The target is the E9imm peptide from Actinomycetes.

Target sequence: MLDITRAELIELVRRVMAADEDTDTYLQLLDTRTPHPAIADLIFHPPIELRDASAEQIVDAALSYRPIVL

Starting binder sequence: SPPLSKKQRLGEALAKHLSEEDQDVIMANASPNIRKLVERFREEGDYLALLTALKDFFRAYGIDLKKGFVDSYADERIRRIARRLIEKNRDLLQ

Predicted starting complex, target first:
């Protein structure tokens, strides 16, 4: 398992927000290294509480995501 | 200057059929991060920003620009923009 720090995740989110050439690669890395199923939604279609979230807040939300067990 | 990348060429092609009025419709309905990307396109000609903004903007309405027109509950103005972009750029989006 590849170890990745919170700071590295934050940098990846910042790069996605900047929409550079490799944005799809960064999103895939983020999705494989956090429990959240689709970080693009946190960034571009956030819930109300994350509407103006920083990259830090987005990463913390992604890391704390708990899927609903039915 | 270096040639445009494949993604930059797609953004450029999409921009050809995206009027100022279309951009205003998108801006009125976009999240803050999408709005920032559209503004960067408007101010700097950043085709990568435009491409990302359009893909993620329409994704919220169940519209996938690469797969062509998909039924959507979005406002008619939003659907009209997506239909035009898909129809005018079919070969590049496929």
């Amino acid at each position: 398992m590849l170890d990745i720090t919170r700071a590295e995740l934050i940098e990846l989110v910042r790069r996605v927000m900047a929409a550079d050439e490799d944005t799809d690669t960064y999103l895939q890395l983020l999705d494989t290294r956090t429990p959240h199923p689709a970080i693009a939604d946190l960034i571009f279609h956030p819930p109300i509480e994350l509407r103006d979230a920083s990259a830090e807040q987005i990463v913390d939300a992604a890391l704390s995501y708990r899927p609903i067990v039915l | 200057s270096p040639p445009l990348s494949k993604k930059q060429r797609l953004g450029e092609a999409l921009a050809k059929h995206l009027s100022e009025e279309d951009q205003d419709v998108i801006m009125a309905n976009a999240s803050p991060n999408i709005r920032k990307l559209v503004e960067r396109f408007r101010e700097e000609g950043d085709y990568l920003a435009l491409l990302t903004a359009l893909k993620d903007f329409f994704r919220a309405y169940g519209i996938d620009l690469k797969k062509g027109f998909v039924d959507s509950y979005a406002d008619e103005r939003i659907r009209r923009i997506a239909r035009r972009l898909i129809e005018k750029n079919r070969d590049l989006l496929q």

All structures and binding effects described here are computed predictions, and none was measured.

## Mutant 1

Ser31Met/Leu37Tyr/Phe57Leu altered three binder residues. Ser31 had hydrogen-bonded to the backbone of target Phe44, Leu37 had packed against target Ala19 and Phe44, and Phe57 had grazed target His45. In the prediction, this mutant seemed to bind far less strongly than the starting design. It could not be placed reliably on the target. Methionine lacks serine's hydroxyl, and tyrosine may have crowded the space that leucine filled.

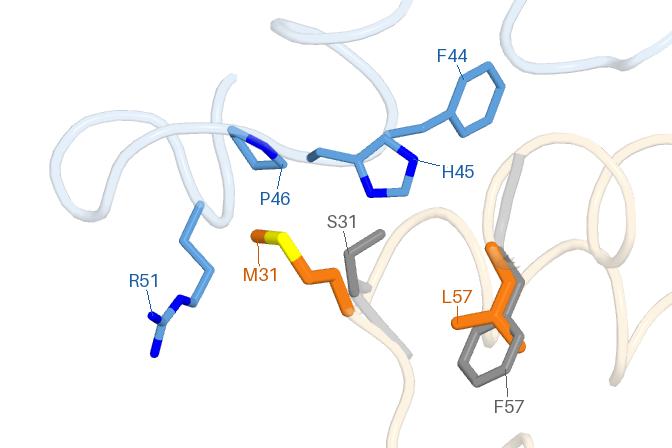
Ser31Met and Phe57Leu, overlaid on the earlier pose near target Phe44, His45, Pro46 and Arg51, with old side chains gray, new ones orange and target residues blue. Only one of the repeated predictions is pictured each time, with dashes for its possible hydrogen bonds; the description keeps to bonds found in a majority of the models.

## Mutant 2

Pro32His/Leu37Arg/Asp56Ser replaced a proline resting on target Arg51, the same leucine, and an aspartate lying against target Phe44. Computationally, it bound very unfavorably compared with the starting design. No dependable complex emerged. One possible cause was the charge that arginine brought to a nonpolar contact.

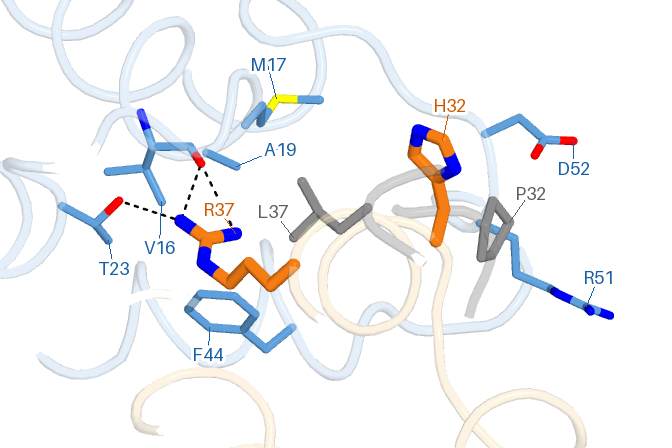
Leu37Arg and Pro32His near target Ala19, Phe44 and Arg51.

## Mutant 3

In Arg40Tyr/Arg59Lys/Ala60Pro, the original residues had hydrogen-bonded to the backbone of target Ala18, formed a salt bridge with target Asp41 and packed against target His45, respectively. The prediction flagged a large possible loss of affinity relative to the starting design. The binding mode was unresolved. Proline may have distorted helix 4, and tyrosine may have missed the backbone that arginine reached.

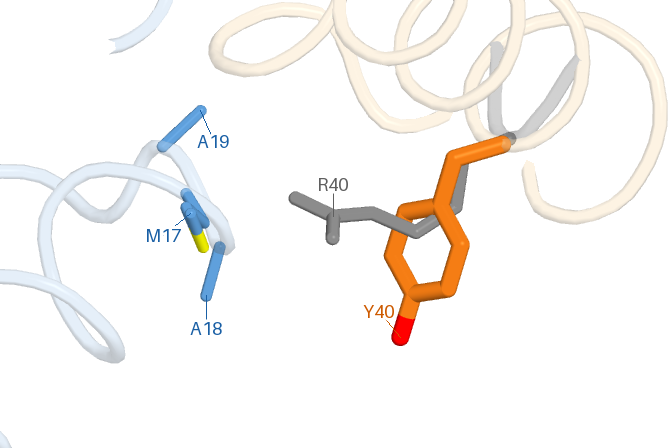
Arg40Tyr, overlaid on the earlier pose beside target Met17, Ala18 and Ala19.

## Mutant 4

Asn33Ile/Ile34Met/Leu48Arg changed two helix 3 residues that touched target Phe44, and a helix 4 leucine lying against target Asp20 and Glu21. Asn33 had also hydrogen-bonded to the backbone of target Ile43. Modelling placed the mutant far below the starting design. It had no trustworthy pose, perhaps partly because isoleucine's side chain cannot form that bond.

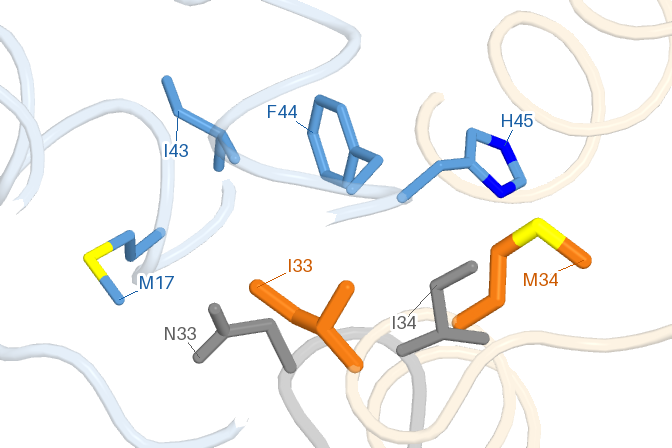
Asn33Ile and Ile34Met near target Met17, Ile43, Phe44 and His45.

## Mutant 5

Ser31Ile/Ala49Gly replaced the loop serine bonded to the backbone of target Phe44 and a helix 4 alanine that just reached target Ala19. This mutant was predicted to be a much weaker binder than the starting design. Its placement was uncertain. As in mutant 1, a larger nonpolar residue had displaced the hydroxyl, although glycine could also have loosened the helix.

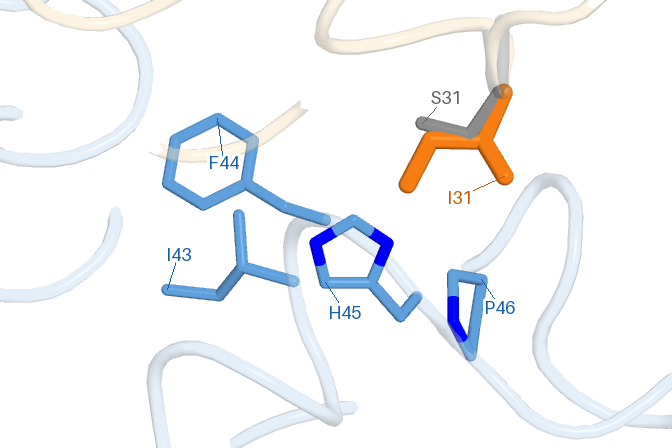
Ser31Ile, overlaid on the earlier pose beside target Ile43, Phe44, His45 and Pro46.

## Mutant 6

Asn33Phe/Arg40Tyr/Leu48Tyr put aromatic rings where the binder had bonded to the backbone of target Ile43 and Ala18 and packed against target Asp20 and Glu21. The binder bearing them greatly underperformed the starting design in the prediction. No convincing complex formed, plausibly because the rings added bulk while removing groups suited to backbone hydrogen bonds.

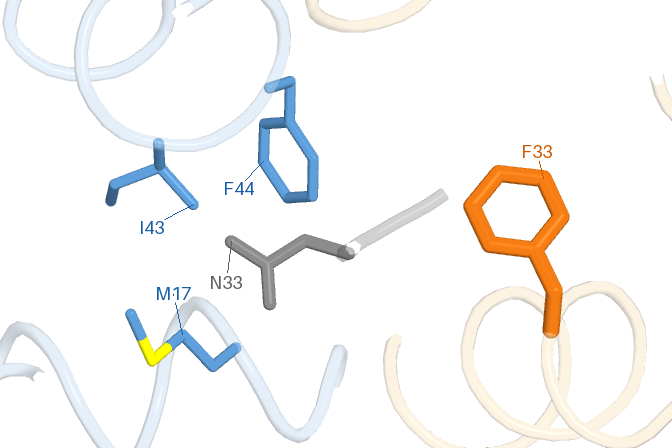
Asn33Phe, overlaid on the earlier pose near target Met17, Ile43 and Phe44.

## Mutant 7

Glu44Lys/Ala60Gly changed a helix 3 glutamate with no persistent target contact and the alanine against target His45. It appeared from the model that this mutant bound more strongly than the starting design, and both substitutions were carried forward.

Binder Lys44 likewise stayed clear of the target, and Gly60 only brushed target His45. Binder Arg40 and Leu48 lost their packing against target Ala18 and Asp20, respectively. These contacts do not explain the gain, though a more positive binder might suit this acidic target.

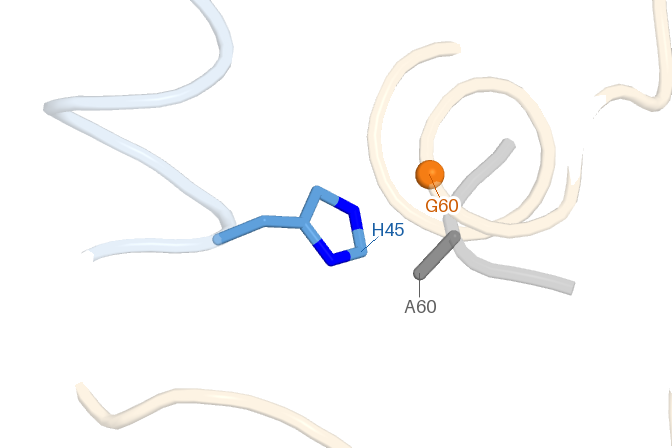
Ala60Gly beside target His45.

## Mutant 8

Leu37Thr/Phe57Tyr replaced the leucine against target Ala19 and Phe44, along with a phenylalanine whose backbone now hydrogen-bonded to target His45. Its computed binding compared very unfavorably with the best design so far. No reliable pose was found. Shorter and more polar than leucine, threonine may have covered the nonpolar patch poorly.

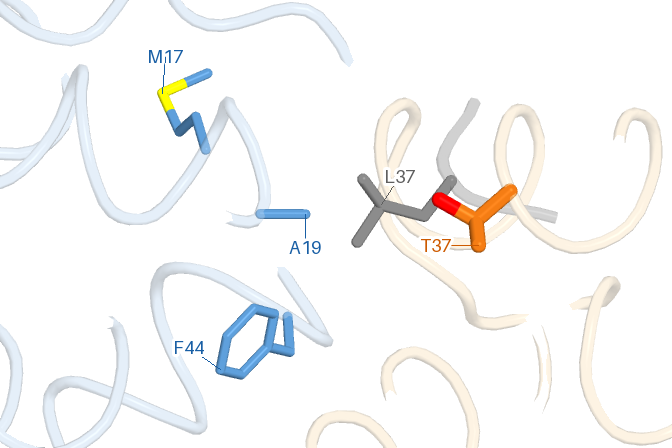
Leu37Thr near target Met17, Ala19 and Phe44.

## Mutant 9

Leu48Phe/Ala49Glu/Lys55Arg altered helix 4, where Leu48 had touched target Glu21, Ala49 had grazed target Ala19, and Lys55 had paired with target Asp24. The calculation flagged a possible steep drop in affinity from the best design so far. The complex was poorly defined. Glutamate may have been repelled by the target's acidic stretch from Asp20 to Asp24.

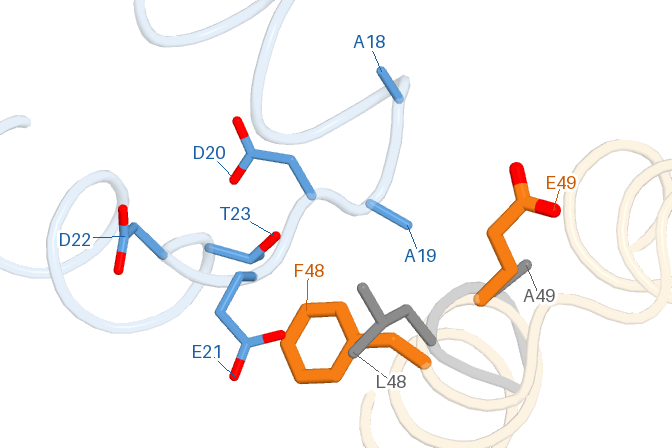
Leu48Phe and Ala49Glu, overlaid on the earlier pose along target Ala18 through Thr23.

## Mutant 10

Val25Ile/Asp56Phe/Asp75Pro changed two residues without lasting target contacts, together with Asp56. This helix 4 residue had packed against target Phe44 and bonded to target His45 through its backbone. Modelling placed the mutant far above the best design so far, and all three substitutions were kept.

Binder Phe56 preserved the backbone bond and packed against target Leu27, Ala40 and Phe44. Ile25 and Pro75 made no steady contact, and the salt bridge from binder Arg59 to target Asp41 disappeared. Replacing a carboxylate with a nonpolar ring on this hydrophobic patch was the likeliest source of the gain, although that substitution was never tested alone.

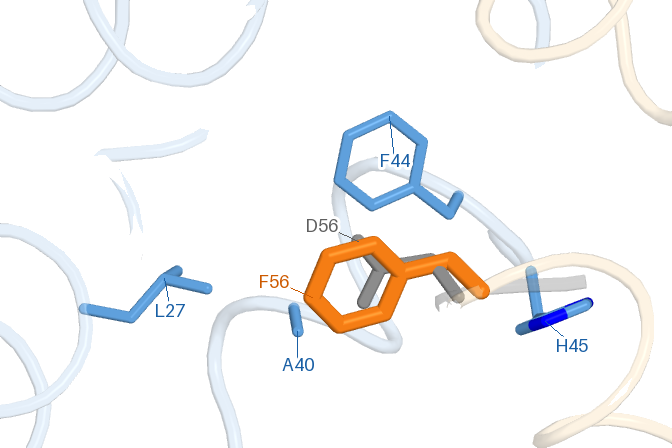
Asp56Phe among target Leu27, Ala40, Phe44 and His45.

## Mutant 11

Asn33His/Ile34Phe enlarged the two helix 3 residues against target Phe44, including the asparagine bonded to the backbone of target Ile43. The mutant was predicted to be a far weaker binder than the best design so far.

Both rings touched target Phe44, but His33 bonded to the backbone of target Met17 instead, and the binder shifted. Binder Lys36 and Leu37 gained contacts, while Ser5 and Lys7 lost their hydrogen bonds to target Glu21, as did Arg40 to target Ala18. The larger residues probably pushed the binder away from these anchors.

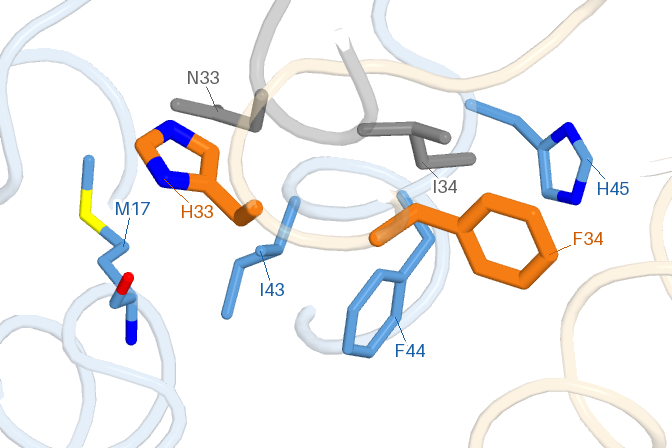
Asn33His and Ile34Phe near target Met17, Ile43, Phe44 and His45.

## Mutant 12

Asn33Gln/Leu48Ala lengthened the same asparagine and shortened the leucine against target Glu21. In the model, this binder underperformed the best design so far.

Gln33 packed against target Met17, Ile43 and Phe44 without the backbone bond, and Ala48 lost touch with the target. The binder shifted again, giving up the same bonds to target Glu21 and Ala18. Since glutamine retains the amide, asparagine's length may have mattered as much as its chemistry.

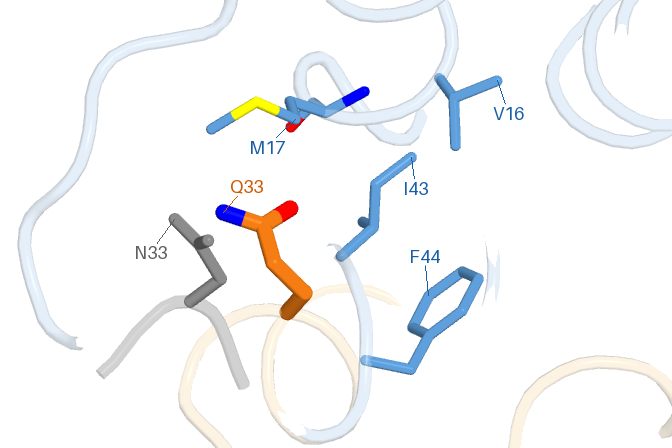
Asn33Gln near target Val16, Met17, Ile43 and Phe44.

## Mutant 13

Leu37Ser/Lys55Glu/Phe57Met replaced residues that had packed against target Ala19 and Phe44, paired with target Asp24, and skimmed target His45, respectively. The mutant seemed, by prediction, to bind much less strongly than the best design so far.

Ser37 only grazed target Met17 and Ala19, Glu55 made no steady contact, and Met57 still skimmed target His45. New contacts from binder Arg40 and Thr52 evidently did not compensate. Reduced nonpolar packing and a negative charge near target Asp24 were both plausible causes.

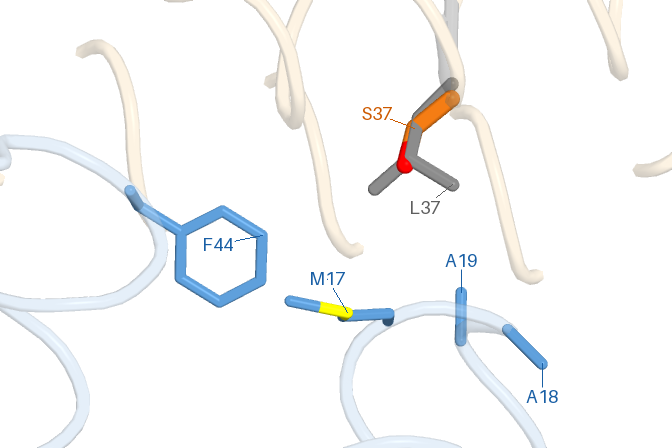
Leu37Ser near target Met17, Ala18, Ala19 and Phe44.

## Mutant 14

Leu14Phe/Val38Leu/Phe56Tyr enlarged two residues that had no stable target contact and added a hydroxyl to the ring against target Leu27, Ala40 and Phe44. Computationally, it bound unfavorably compared with the best design so far.

Tyr56 kept its contacts and added a hydrogen bond to target Asp24, so the contacts alone do not explain the decline. Removing water from the hydroxyl may have been costly, or Phe14 and Leu38, still clear of the target, may have strained the binder's fold.

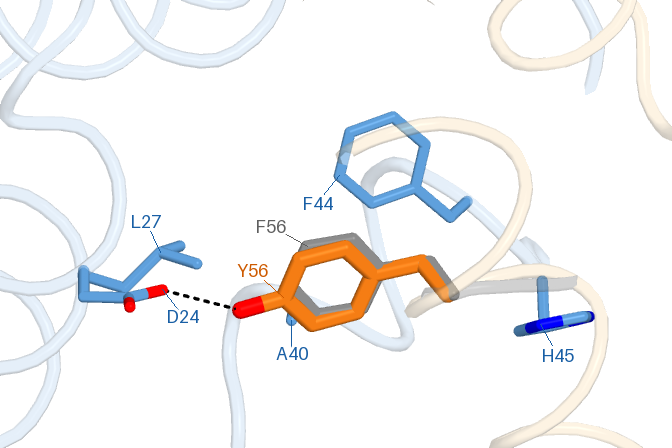
Phe56Tyr among target Asp24, Leu27, Ala40, Phe44 and His45.

## Mutant 15

Gly45Arg/Lys55Tyr/Arg59Thr changed a loop glycine and a helix 4 arginine, neither in steady contact with the target, plus the lysine paired with target Asp24. The prediction flagged a possible affinity gain over the best design so far, and all three substitutions were carried forward.

Binder Thr59 hydrogen-bonded to target His45, whereas Arg45 and Tyr55 made no persistent contact. The short hydroxyl side chain may have suited the nearby histidine, though its contribution was not isolated. The Lys55 salt bridge was evidently dispensable in this combination.

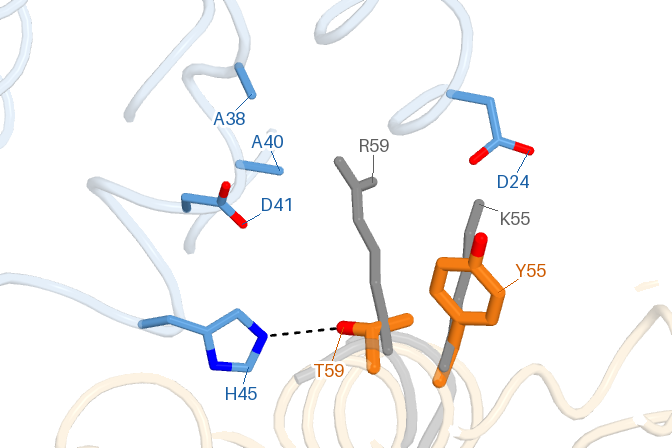
Arg59Thr and Lys55Tyr near target Asp24, Asp41 and His45.

## Mutant 16

Lys7Arg/Leu37Phe/Arg40His replaced a helix 1 lysine that engaged target Glu21 and Asp24, the leucine on target Ala19, and the arginine bonded to the backbone of target Ala18. Modelling put it below the best design so far.

Arg7 kept the salt bridge to target Asp24 but lost Glu21, as did binder Ser5 and Leu48. Phe37 spread across target Val16, Ala19, Thr23 and Phe44, while His40 packed against target Ala19 without the backbone bond. Broader packing and new contacts with target Met17 apparently failed to offset the lost hydrogen bonds.

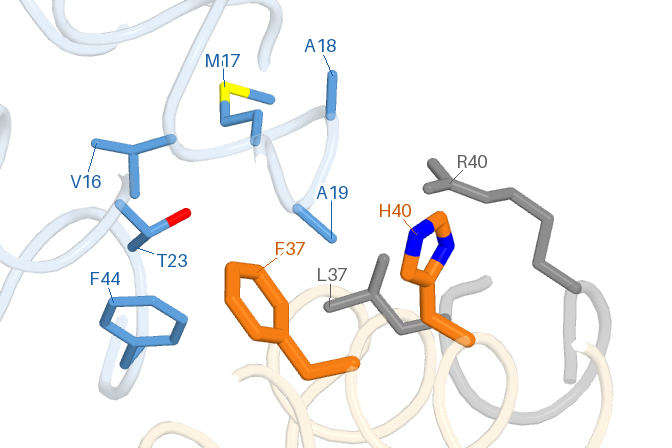
Leu37Phe and Arg40His near target Val16, Ala18, Ala19, Thr23 and Phe44.

## Mutant 17

Leu48Ala/Phe56His trimmed the leucine against target Glu21 and exchanged the ring on target Leu27, Ala40 and Phe44. This mutant was expected to be a much weaker binder than the best design so far.

Ala48 again lost contact. His56 retained target Phe44 and the backbone bond to target His45, but no longer reached Leu27 or Ala40. The smaller, polar ring probably covered the patch poorly, consistent with the predicted gain in mutant 10.

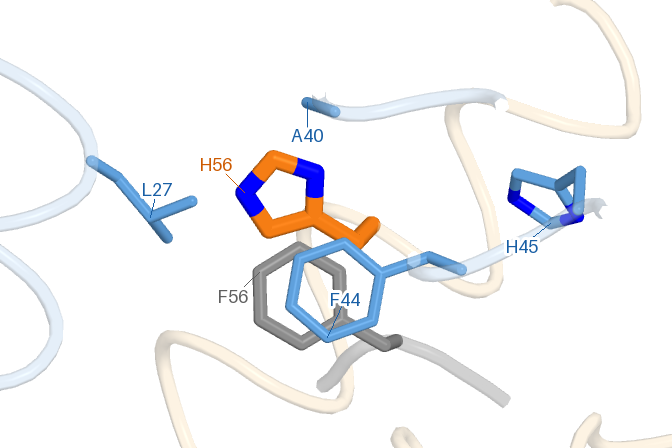
Phe56His near target Leu27, Ala40, Phe44 and His45.

## Mutant 18

Pro32Tyr/Ile34His/Leu48Gln replaced residues packed against target Arg51, Phe44 and Glu21, respectively. The resulting binder badly underperformed the best design so far in the prediction. It could not be positioned with confidence, perhaps because three nonpolar contacts had all become more polar.

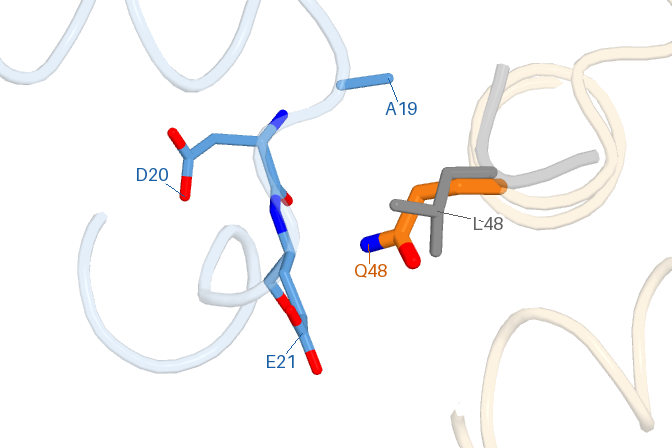
Leu48Gln beside target Ala19, Asp20 and Glu21.

## Mutant 19

Leu37Arg/Arg40Met/Phe57Arg changed residues that had packed against target Ala19, bonded to the backbone of target Ala18, and lightly touched target His45. The model suggested far weaker binding than for the best design so far. No credible pose remained. Arginine again put charge at a nonpolar contact, and methionine could not replace the hydrogen bond.

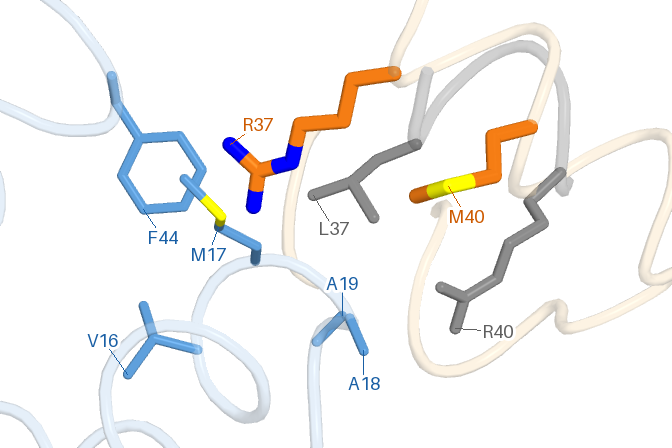
Leu37Arg and Arg40Met, overlaid on the earlier pose near target Met17, Ala18, Ala19 and Phe44.

## The final design

Mutant 15 was the best overall, with a confidently modelled interface and much stronger predicted binding than the starting design. It carried Val25Ile/Glu44Lys/Gly45Arg/Lys55Tyr/Asp56Phe/Arg59Thr/Ala60Gly/Asp75Pro. In its model, binder Lys66 also paired with target Asp24, and the Gly60 backbone bonded to target His45.

Final binder sequence: SPPLSKKQRLGEALAKHLSEEDQDIIMANASPNIRKLVERFREKRDYLALLTALYFFFTGYGIDLKKGFVDSYAPERIRRIARRLIEKNRDLLQ

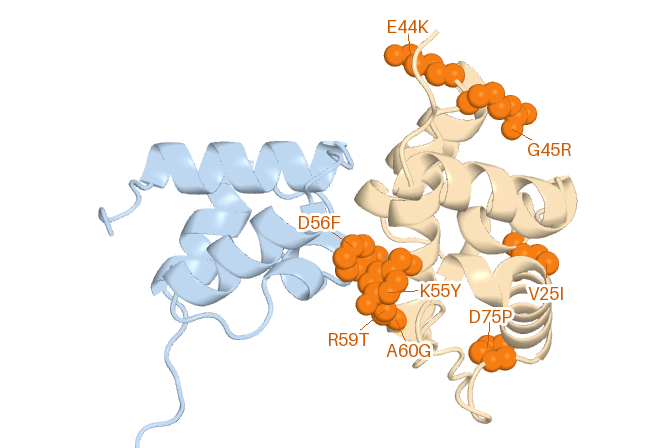
The final complex, with the target pale blue, the binder pale orange and side chains that differ from the start shown as orange spheres.

## What the target favors

The predictions favored nonpolar cover for target Leu27, Ala40, Phe44 and Ala19, supplied by phenylalanine at binder position 56, isoleucine at 34, leucine at 37 and the methyl-bearing threonine at 52. Binder Pro32 and Leu48 added packing against target Arg51 and Glu21.

Around this packing, they favored well-placed hydrogen bonds. Binder Ser31, Asn33 and Arg40 reached the target backbone at Phe44, Ile43 and Ala18, and Thr59 met target His45. Binder Ser5, Lys7 and Lys66 engaged the acidic target residues Glu21 and Asp24.

The predictions disfavored mutants with larger residues at binder positions 31 to 34, replacements for Leu37, Arg40 or Leu48, more polar rings at 56, glutamate at 49 or 55, or proline at 60. Every mutant combined substitutions, so these preferences remain inferences. Added contacts tended not to help when the existing backbone hydrogen bonds were lost.